Shaping a minibinder for a bacterial four-helix bundle protein

How does a small protein grip a surface where charged and oily groups lie side by side? The site on this target, a bacterial four-helix bundle protein, mixes acidic and basic side chains with leucines and aromatic rings. Covering nonpolar groups is generally favorable, but taking a charge out of water has a cost.

Target sequence: MTELTEIDERCDAIEECYEFMLGYAGKGFPSDEGSQVRSHLQRALQAISGLAKAAGNLIEKHRLEPAGKYQAFLAVLDRDARDSLAAIELVLAQPTISSQLIDNLNASIHLRALLTDLFLLHGVLTERLSADPIAASS

Starting binder, a helical protein of 74 residues: MSERFRRLLVYIVILIILQASGGDKERFREMLKELLEILDELEEIVYYSNDPDSEDIRKFIEDLKSFVKKLLSQ

A model of the two together, with the target as the first chain:
């Protein structure tokens, strides 16, 4: 396993939620009764909470340079994570979660922005950490 | 290219197409069908390539085609 285990676990939960929501949006359901949509959203919410802090801990542990550039991007990630949490929480606050509501959530820019941040960060970290065998020391 | 990297890229592509469709389910569906045609062409090009990176590209095309077909099947 890589040094990215916590980040990977959080990404797994977020990705599972995205895949579920893309399918759910196409079903035409007027209500979430009997579905797992709320449980997927709750797990995504937990995975997104603290994501920027988890990434920051990894960057600091490996003393990645230039530190200022990483910190600037962590601020972007944190903002997008907070926006995504707000959108998910609004959806979870509804008495019912229809397929149309999830379609609207999927179309919002907040979740895509977060996923794009994760794509960039994961690519950068994978490259930096696999090129440095220090990853084996922990 | 890691498996997670491919999956994230697949989801990003699909969400970009979803946004481009403007929330119109019929338009989204048509764009997915067009994407499959493009992926078929790209798959053929990659099949004849001797580039060492072609395996990663082939795997990505396969993953994307599989996910698009899943979405189109409802």
């Amino acid at each position: 396993m890589t040094e990215l285990t916590e980040i990977d676990e959080r990404c797994d939960a977020i990705e599972e939620c995205y895949e579920f929501m893309l399918g759910y949006a196409g079903k035409g359901f007027p209500s979430d009764e009997g579905s797992q949509v709320r449980s997927h959203l709750q797990r995504a919410l937990q995975a997104i909470s603290g994501l920027a802090k988890a990434a920051g801990n990894l960057i600091e542990k490996h003393r990645l340079e230039p530190a200022g550039k990483y910190q600037a991007f962590l601020a972007v990630l944190d903002r997008d994570a907070r926006d995504s949490l707000a959108a998910i929480e609004l959806v979870l606050a509804q008495p019912t979660i229809s397929s149309q509501l999830i379609d609207n959530l999927n179309a919002s820019i907040h979740l895509r922005a977060l996923l794009t941040d994760l794509f960039l960060l994961h690519g950068v970290l994978t490259e930096r950490l696999s090129a440095d065998p220090i990853a084996a020391s922990s | 290219m890691s498996e997670r990297f491919r999956r994230l890229l697949v989801y990003i592509v699909i969400l970009i197409i979803l946004q481009a469709s403007g929330g119109d389910k019929e338009r989204f569906r048509e764009m997915l069908k067009e994407l499959l045609e493009i992926l078929d062409e790209l798959e053929e090009i990659v099949y004849y390539s001797n580039d060492p990176d072609s395996e990663d590209i082939r795997k990505f095309i396969e993953d994307l085609k599989s996910f698009v077909k899943k979405l189109l099947s409802q």

All structures and effects on binding described here are computed predictions, and none has been measured. Each step mutates the parent, meaning the best binder design so far.

1. What does p.Arg4Tyr do in the binder's first helix? It is predicted to be damaging. Binder Arg4 forms salt bridges with target Asp8, Asp12 and Glu15, hydrogen-bonds to the target backbone, and touches target Cys11 and His122. Neutral tyrosine cannot pair with those acids in the same way, a likely cause, though the mutant cannot be placed reliably on the target.

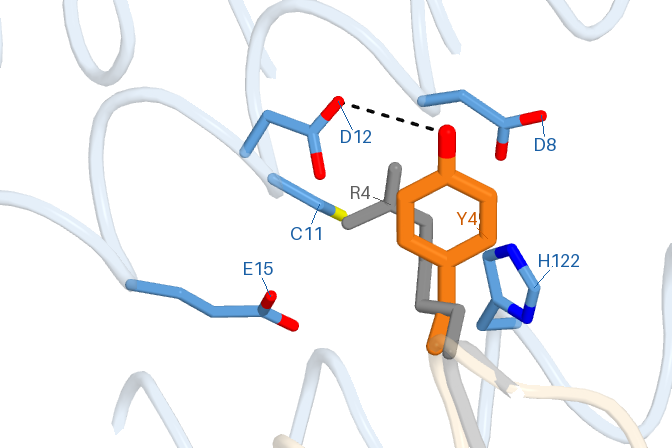
p.Arg4Tyr near target Asp8, Asp12 and Glu15, with the old side chain gray, the new one orange and target residues blue. Each close-up shows one of several predicted models, with close polar atoms joined by dashes; the text follows the consensus of the predictions, so the two can differ.

2. And p.Arg4Phe, the same ring without its hydroxyl? This comes out behind the parent in the prediction, with no dependable binding geometry. Both rings remove a positive charge beside an acidic patch, which may explain both results.

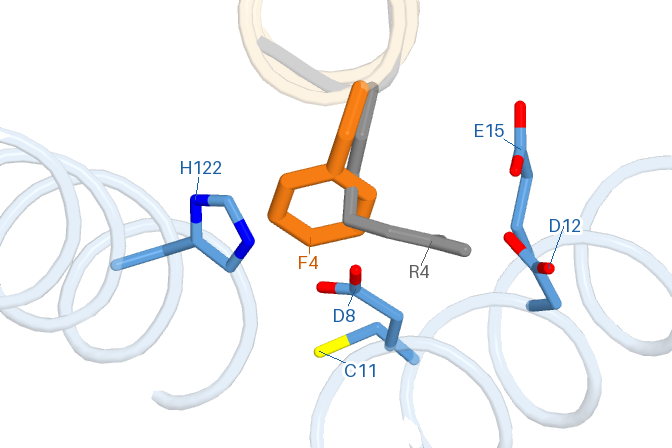
p.Arg4Phe beside target Asp8, Cys11, Asp12, Glu15 and His122.

3. How does the third helix take p.Leu71Gln? Predicted affinity is about the same, and the parent stays. Binder Leu71 rests against target Leu22, a nonpolar contact that seems dispensable, although where the polar glutamine sits is uncertain.

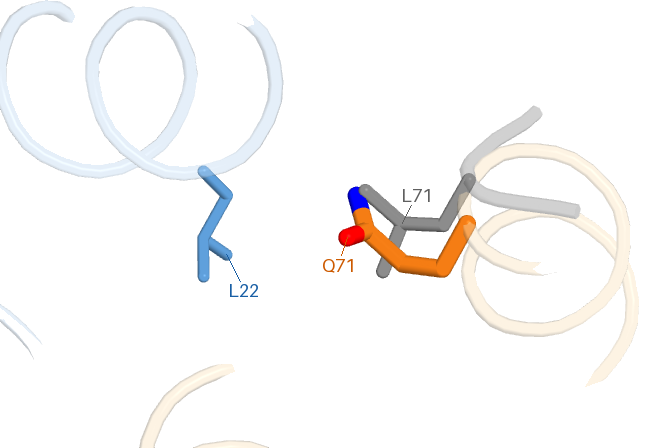
p.Leu71Gln with target Leu22.

4. What if three leucines change together, as p.Leu9Ile/p.Leu18Met/p.Leu71Glu? The result is expected to be a weaker binder. In the parent they meet target Phe119, Asn106 and Leu22, respectively. Altered branching, added length or the new charge could be responsible, and no trustworthy structure helps separate them.

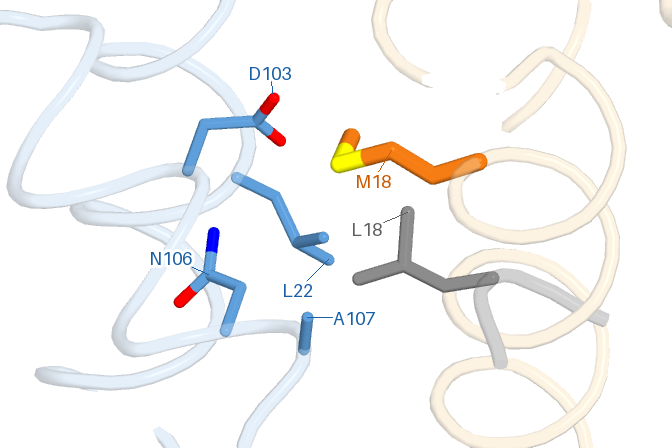
p.Leu18Met among target Leu22, Asp103, Asn106 and Ala107.

5. What follows from p.Phe5Val/p.Tyr11Arg/p.Ile16Leu, all in the first helix? Predicted affinity is lower. Binder Phe5 covers target Phe119 and Gly123, binder Tyr11 touches target Glu15 and hydrogen-bonds to target Glu19, and binder Ile16 meets target Arg112. Losing two rings may cost packing, but the new contacts are unresolved and no single mutation can be blamed.

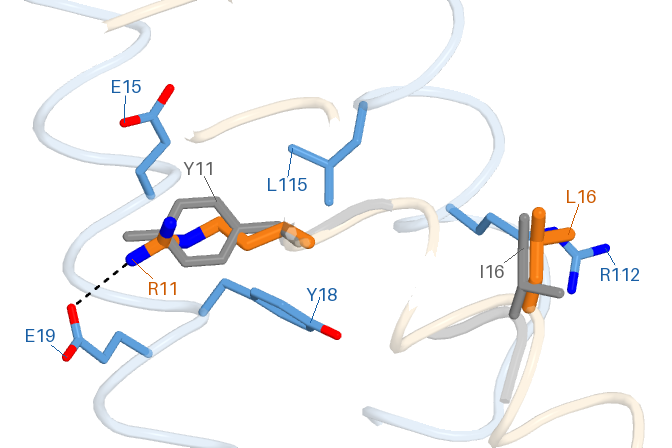
p.Tyr11Arg/p.Ile16Leu near target Glu15, Glu19 and Arg112.

6. What about p.Tyr11Phe, which removes just a hydroxyl? It is predicted to be tolerated, without displacing the parent. The hydrogen bond to target Glu19 goes, while the ring lies against target Glu15, Tyr18 and Glu19, and binder Leu15 reaches target Leu115. The extra packing plausibly offsets the lost bond.

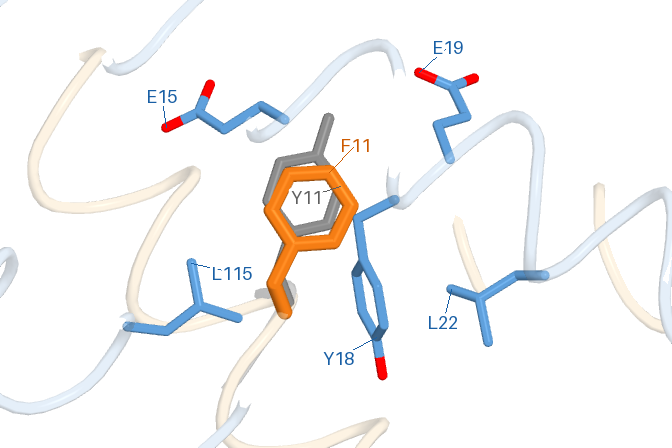
p.Tyr11Phe with target Glu15, Tyr18 and Glu19.

7. How does p.Arg7Tyr/p.Leu8Phe/p.Phe67Arg fare? It falls behind in the prediction. Binder Arg7 pairs with target Asp12 and Glu15, and binder Leu8 nestles among target Glu15, Leu115 and Phe119. From the third helix, binder Phe67 meets target Glu19 and Leu22. Lost salt bridges or crowding could matter, but the mutant's placement is too doubtful to say.

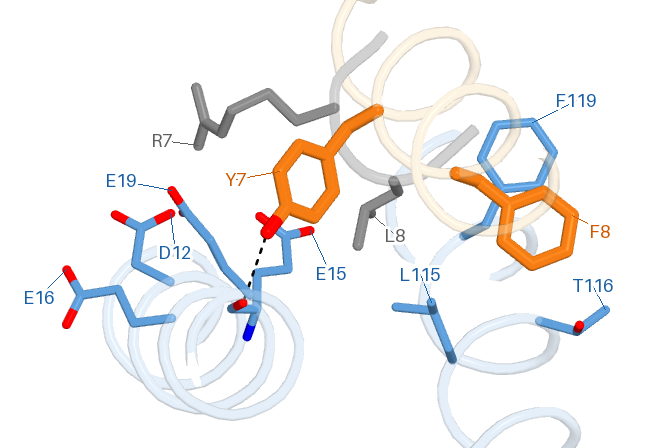
p.Arg7Tyr/p.Leu8Phe near target Asp12, Glu15, Leu115 and Phe119.

8. What happens midway along the first helix with p.Ile14Asn? A weaker binder is expected. The isoleucine touches target Leu22, and a polar amide is probably a poorer partner for that leucine, though no reliable complex emerges to show it.

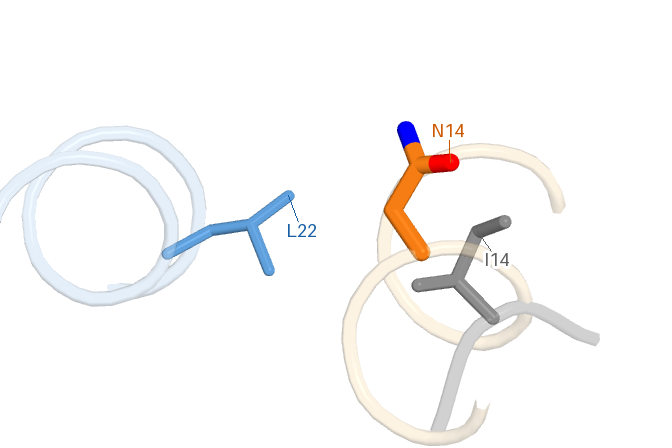
p.Ile14Asn beside target Leu22.

9. What comes of trading a ring for a flexible chain, with p.Phe5Met? It is predicted to be advantageous, and this design becomes the parent. Methionine keeps the contacts with target Phe119 and Gly123, and binder Leu8 gains one with target Leu118. A pliable nonpolar side chain may let the helix settle more comfortably.

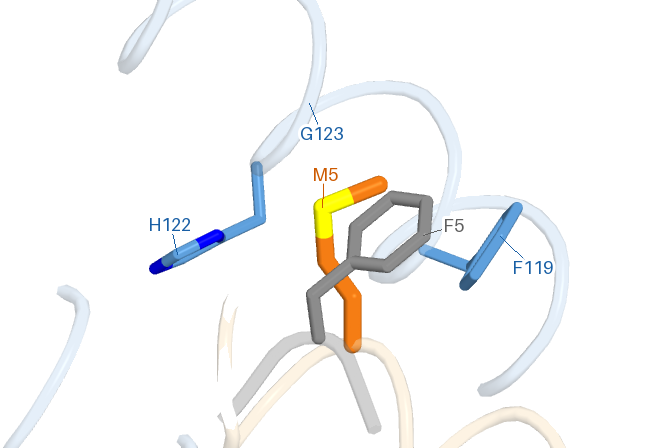
p.Phe5Met with target Phe119, His122 and Gly123.

10. And one helical turn along, p.Leu9Met? Predicted affinity hardly moves, so leucine stays. Either side chain leans on target Phe119, suggesting that the two do the same nonpolar job.

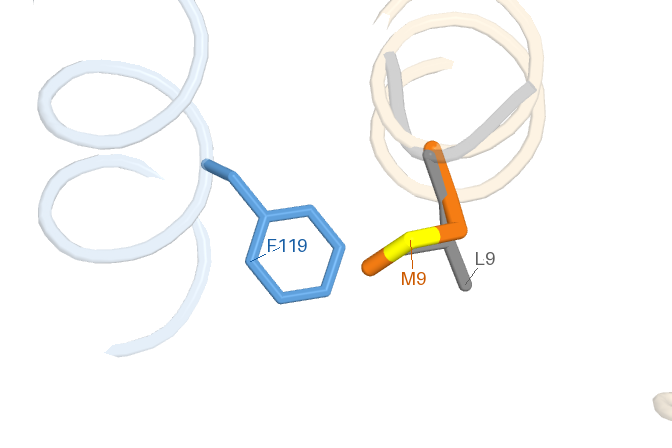
p.Leu9Met beside target Phe119.

11. What does an acid do in the first helix, introduced by p.Ile12Asp? Predicted affinity is far higher, and the mutation is carried forward. The isoleucine touches target Leu115, whereas the aspartate forms a salt bridge with target Arg112, and the whole binder shifts. Binder Leu8 picks up target Arg112 and Leu115. Binder Arg4 reaches target Phe119, giving up its backbone hydrogen bond and its packing against target Asp8 and Cys11. Both the charge pair and the new seating probably contribute.

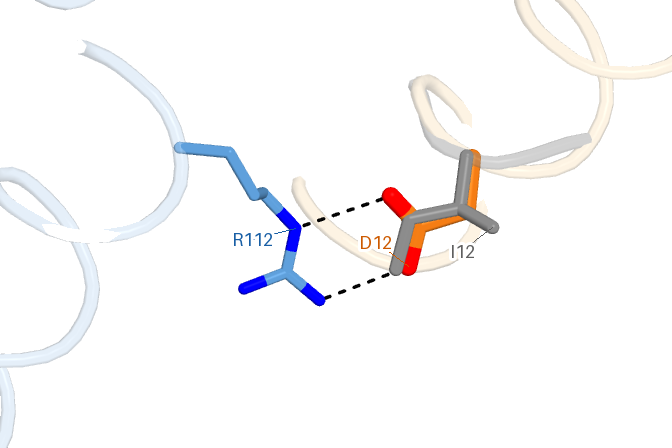
p.Ile12Asp with target Arg112, the old binder superimposed on the new pose.

12. What about a mutation in each helix, p.Gln19Arg/p.Lys25Glu/p.Leu71Tyr? Together they are predicted to be damaging. Binder Gln19 and Leu71 only graze the target, whereas the new arginine pairs with target Asp103 and the tyrosine meets target Gly23 and Lys27. The glutamate forms a salt bridge with that same lysine. However, binder Leu15 loses target Asn106, binder Leu18 loses target Leu22, and binder Arg29 nears the like charge of target Lys27. These costs may outweigh the gains.

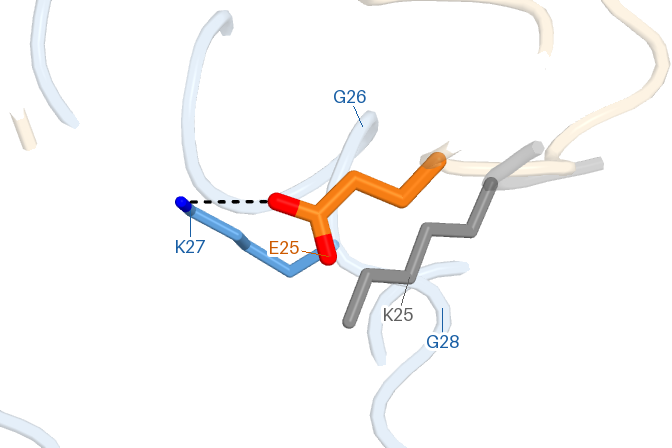
p.Lys25Glu, one of this step's mutations, near target Gly26, Lys27 and Gly28.

13. What does p.Lys25Glu do alone, in the second helix? It comes out level in the prediction and is not kept. A simple contact with target Lys27 gains a salt bridge, and binder Gln74 adds a backbone hydrogen bond to that lysine. Binder Arg29 again approaches it and binder Leu15 again leaves target Asn106, perhaps cancelling the benefit.

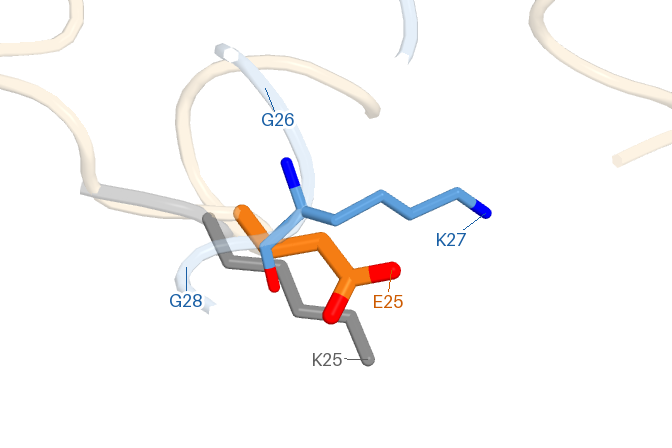
p.Lys25Glu with target Gly26, Lys27 and Gly28.

14. How does p.Arg7His compare with the parent? It is predicted to be tolerated, with no clear gain, so arginine remains. The salt bridge to target Glu15 becomes a hydrogen bond, while binder Arg4 touches target Cys11 and hydrogen-bonds to target His122, possibly compensating.

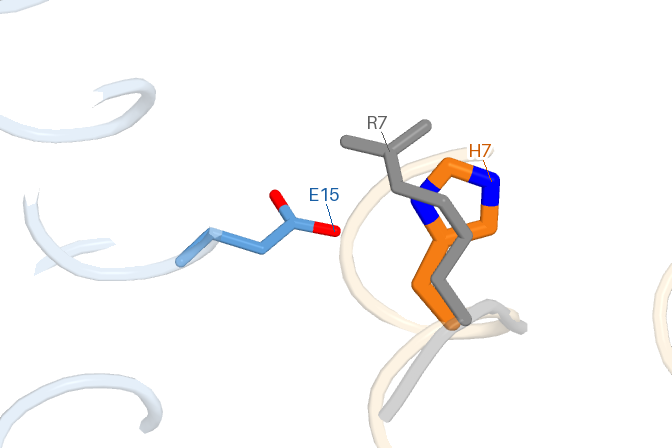
p.Arg7His beside target Glu15.

15. What does one extra methylene do, in p.Asp12Glu? This design is expected to be a far weaker binder. Both acids form a salt bridge with target Arg112, so the contacts do not explain the drop. The longer side chain may have to strain to make the same pair.

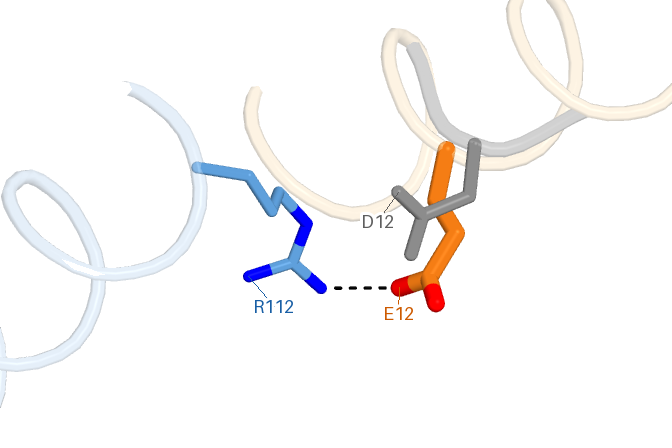
p.Asp12Glu with target Arg112.

16. Where does p.Arg4Phe/p.Leu8Gln/p.Lys25Tyr land? Far behind the parent in the prediction. Phenylalanine lies against target Leu115, Thr116 and Phe119 but forfeits the salt bridges to target Asp8 and Asp12. Glutamine hydrogen-bonds to target Arg112 but loses leucine's contacts with target Leu115 and Phe119. Tyrosine, like the lysine before it, touches target Lys27. Binder Tyr11 also loses a hydrogen bond to target Glu15. Lost charge pairing and nonpolar packing are plausible causes, though neither is isolated.

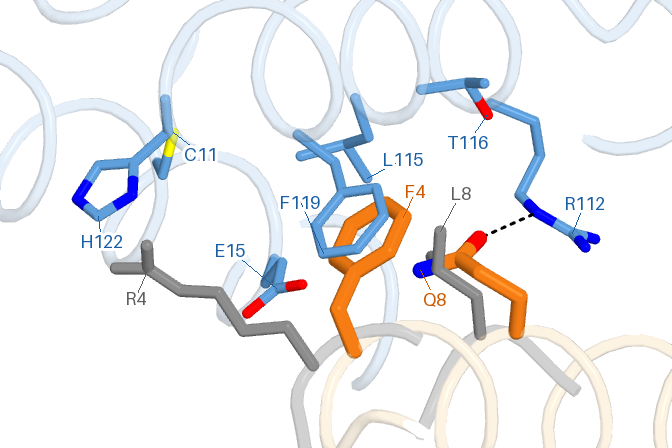
p.Arg4Phe/p.Leu8Gln among target Arg112, Leu115, Thr116 and Phe119.

17. What is the effect of p.Leu18Ala/p.Gln19Arg/p.Lys25Glu? It comes out ahead in the prediction, and all three mutations enter the parent. Alanine only brushes target Leu22 and Ala25, where leucine sits closely. Arginine turns a glancing contact with target Ala107 into a closer one, binds target Asp103 through a salt bridge and a hydrogen bond to its backbone, and hydrogen-bonds to target Asn104. Glutamate pairs with target Lys27. Binder Arg4, Met5 and Leu8 gain target His122, Leu120 and Thr116, respectively. The contrast with step 12 suggests that alanine makes room for the new pairs, but binder position 71 also differs, so the credit belongs to the combination.

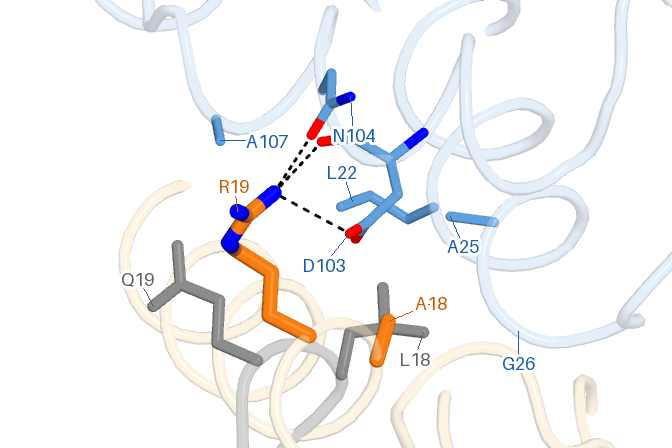
p.Leu18Ala/p.Gln19Arg near target Leu22, Ala25, Asp103, Asn104 and Ala107.

18. What does trimming a carbon do, with p.Ile14Val? Predicted affinity is essentially unchanged, and the parent stands. Both side chains only skim target Leu22 in this arrangement, so there is probably little to lose, and binder Phe67 gains contact with that leucine.

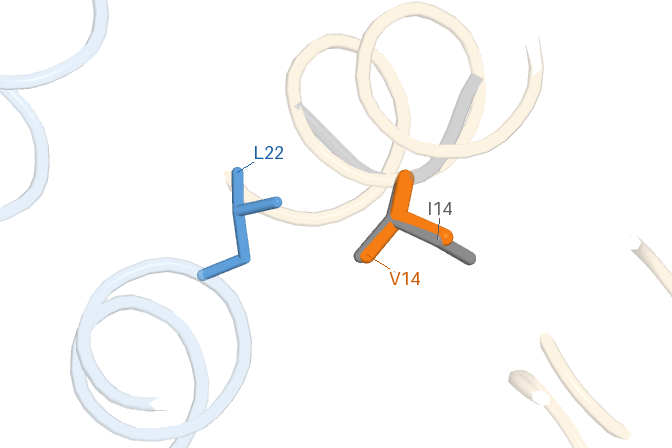
p.Ile14Val beside target Leu22.

The best design overall is that of step 17. It carries p.Phe5Met/p.Ile12Asp/p.Leu18Ala/p.Gln19Arg/p.Lys25Glu, has a confidently modelled interface, and is expected to be a far stronger binder than the starting design.

Final sequence: MSERMRRLLVYDVILIIARASGGDEERFREMLKELLEILDELEEIVYYSNDPDSEDIRKFIEDLKSFVKKLLSQ

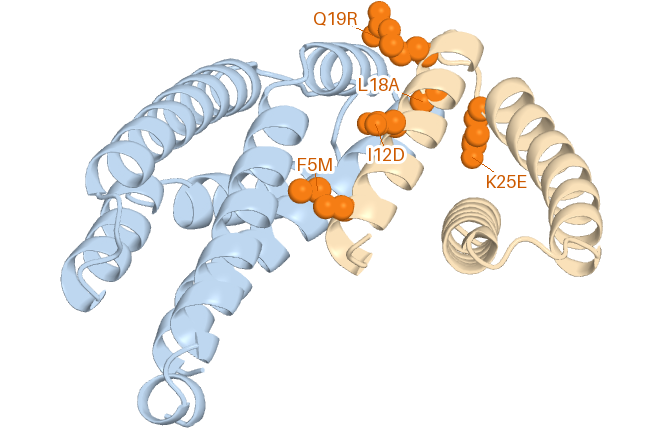
The final complex, with the target pale blue, the binder pale orange and the side chains that differ from the start as orange spheres.

So what does this target want from a binder? The predictions favor a first helix that matches its charges and oily patches in order. Binder Arg4 pairs with target Asp8 and Asp12, and binder Arg7 with target Glu15, where histidine also serves. Nonpolar binder Met5 and Leu8 cover the patch around target Phe119, an aromatic ring at binder position 11 meets target Tyr18, and binder Leu15 touches target Leu22 and Asn106. The clearest preference is for aspartate at binder position 12, facing target Arg112. Binder Arg19 and Glu25, opposite target Asp103 and Lys27, are favored together with a small residue at binder position 18. From the third helix, binder Phe67 and Lys70 engage target Glu19.

On the binder, the predictions disfavor aromatic rings at position 4, glutamate at position 12 and, at least in the starting design, asparagine at position 14. They also caution against judging a mutation by its salt bridge alone, since side-chain length and neighboring residues appear to decide what that bridge is worth.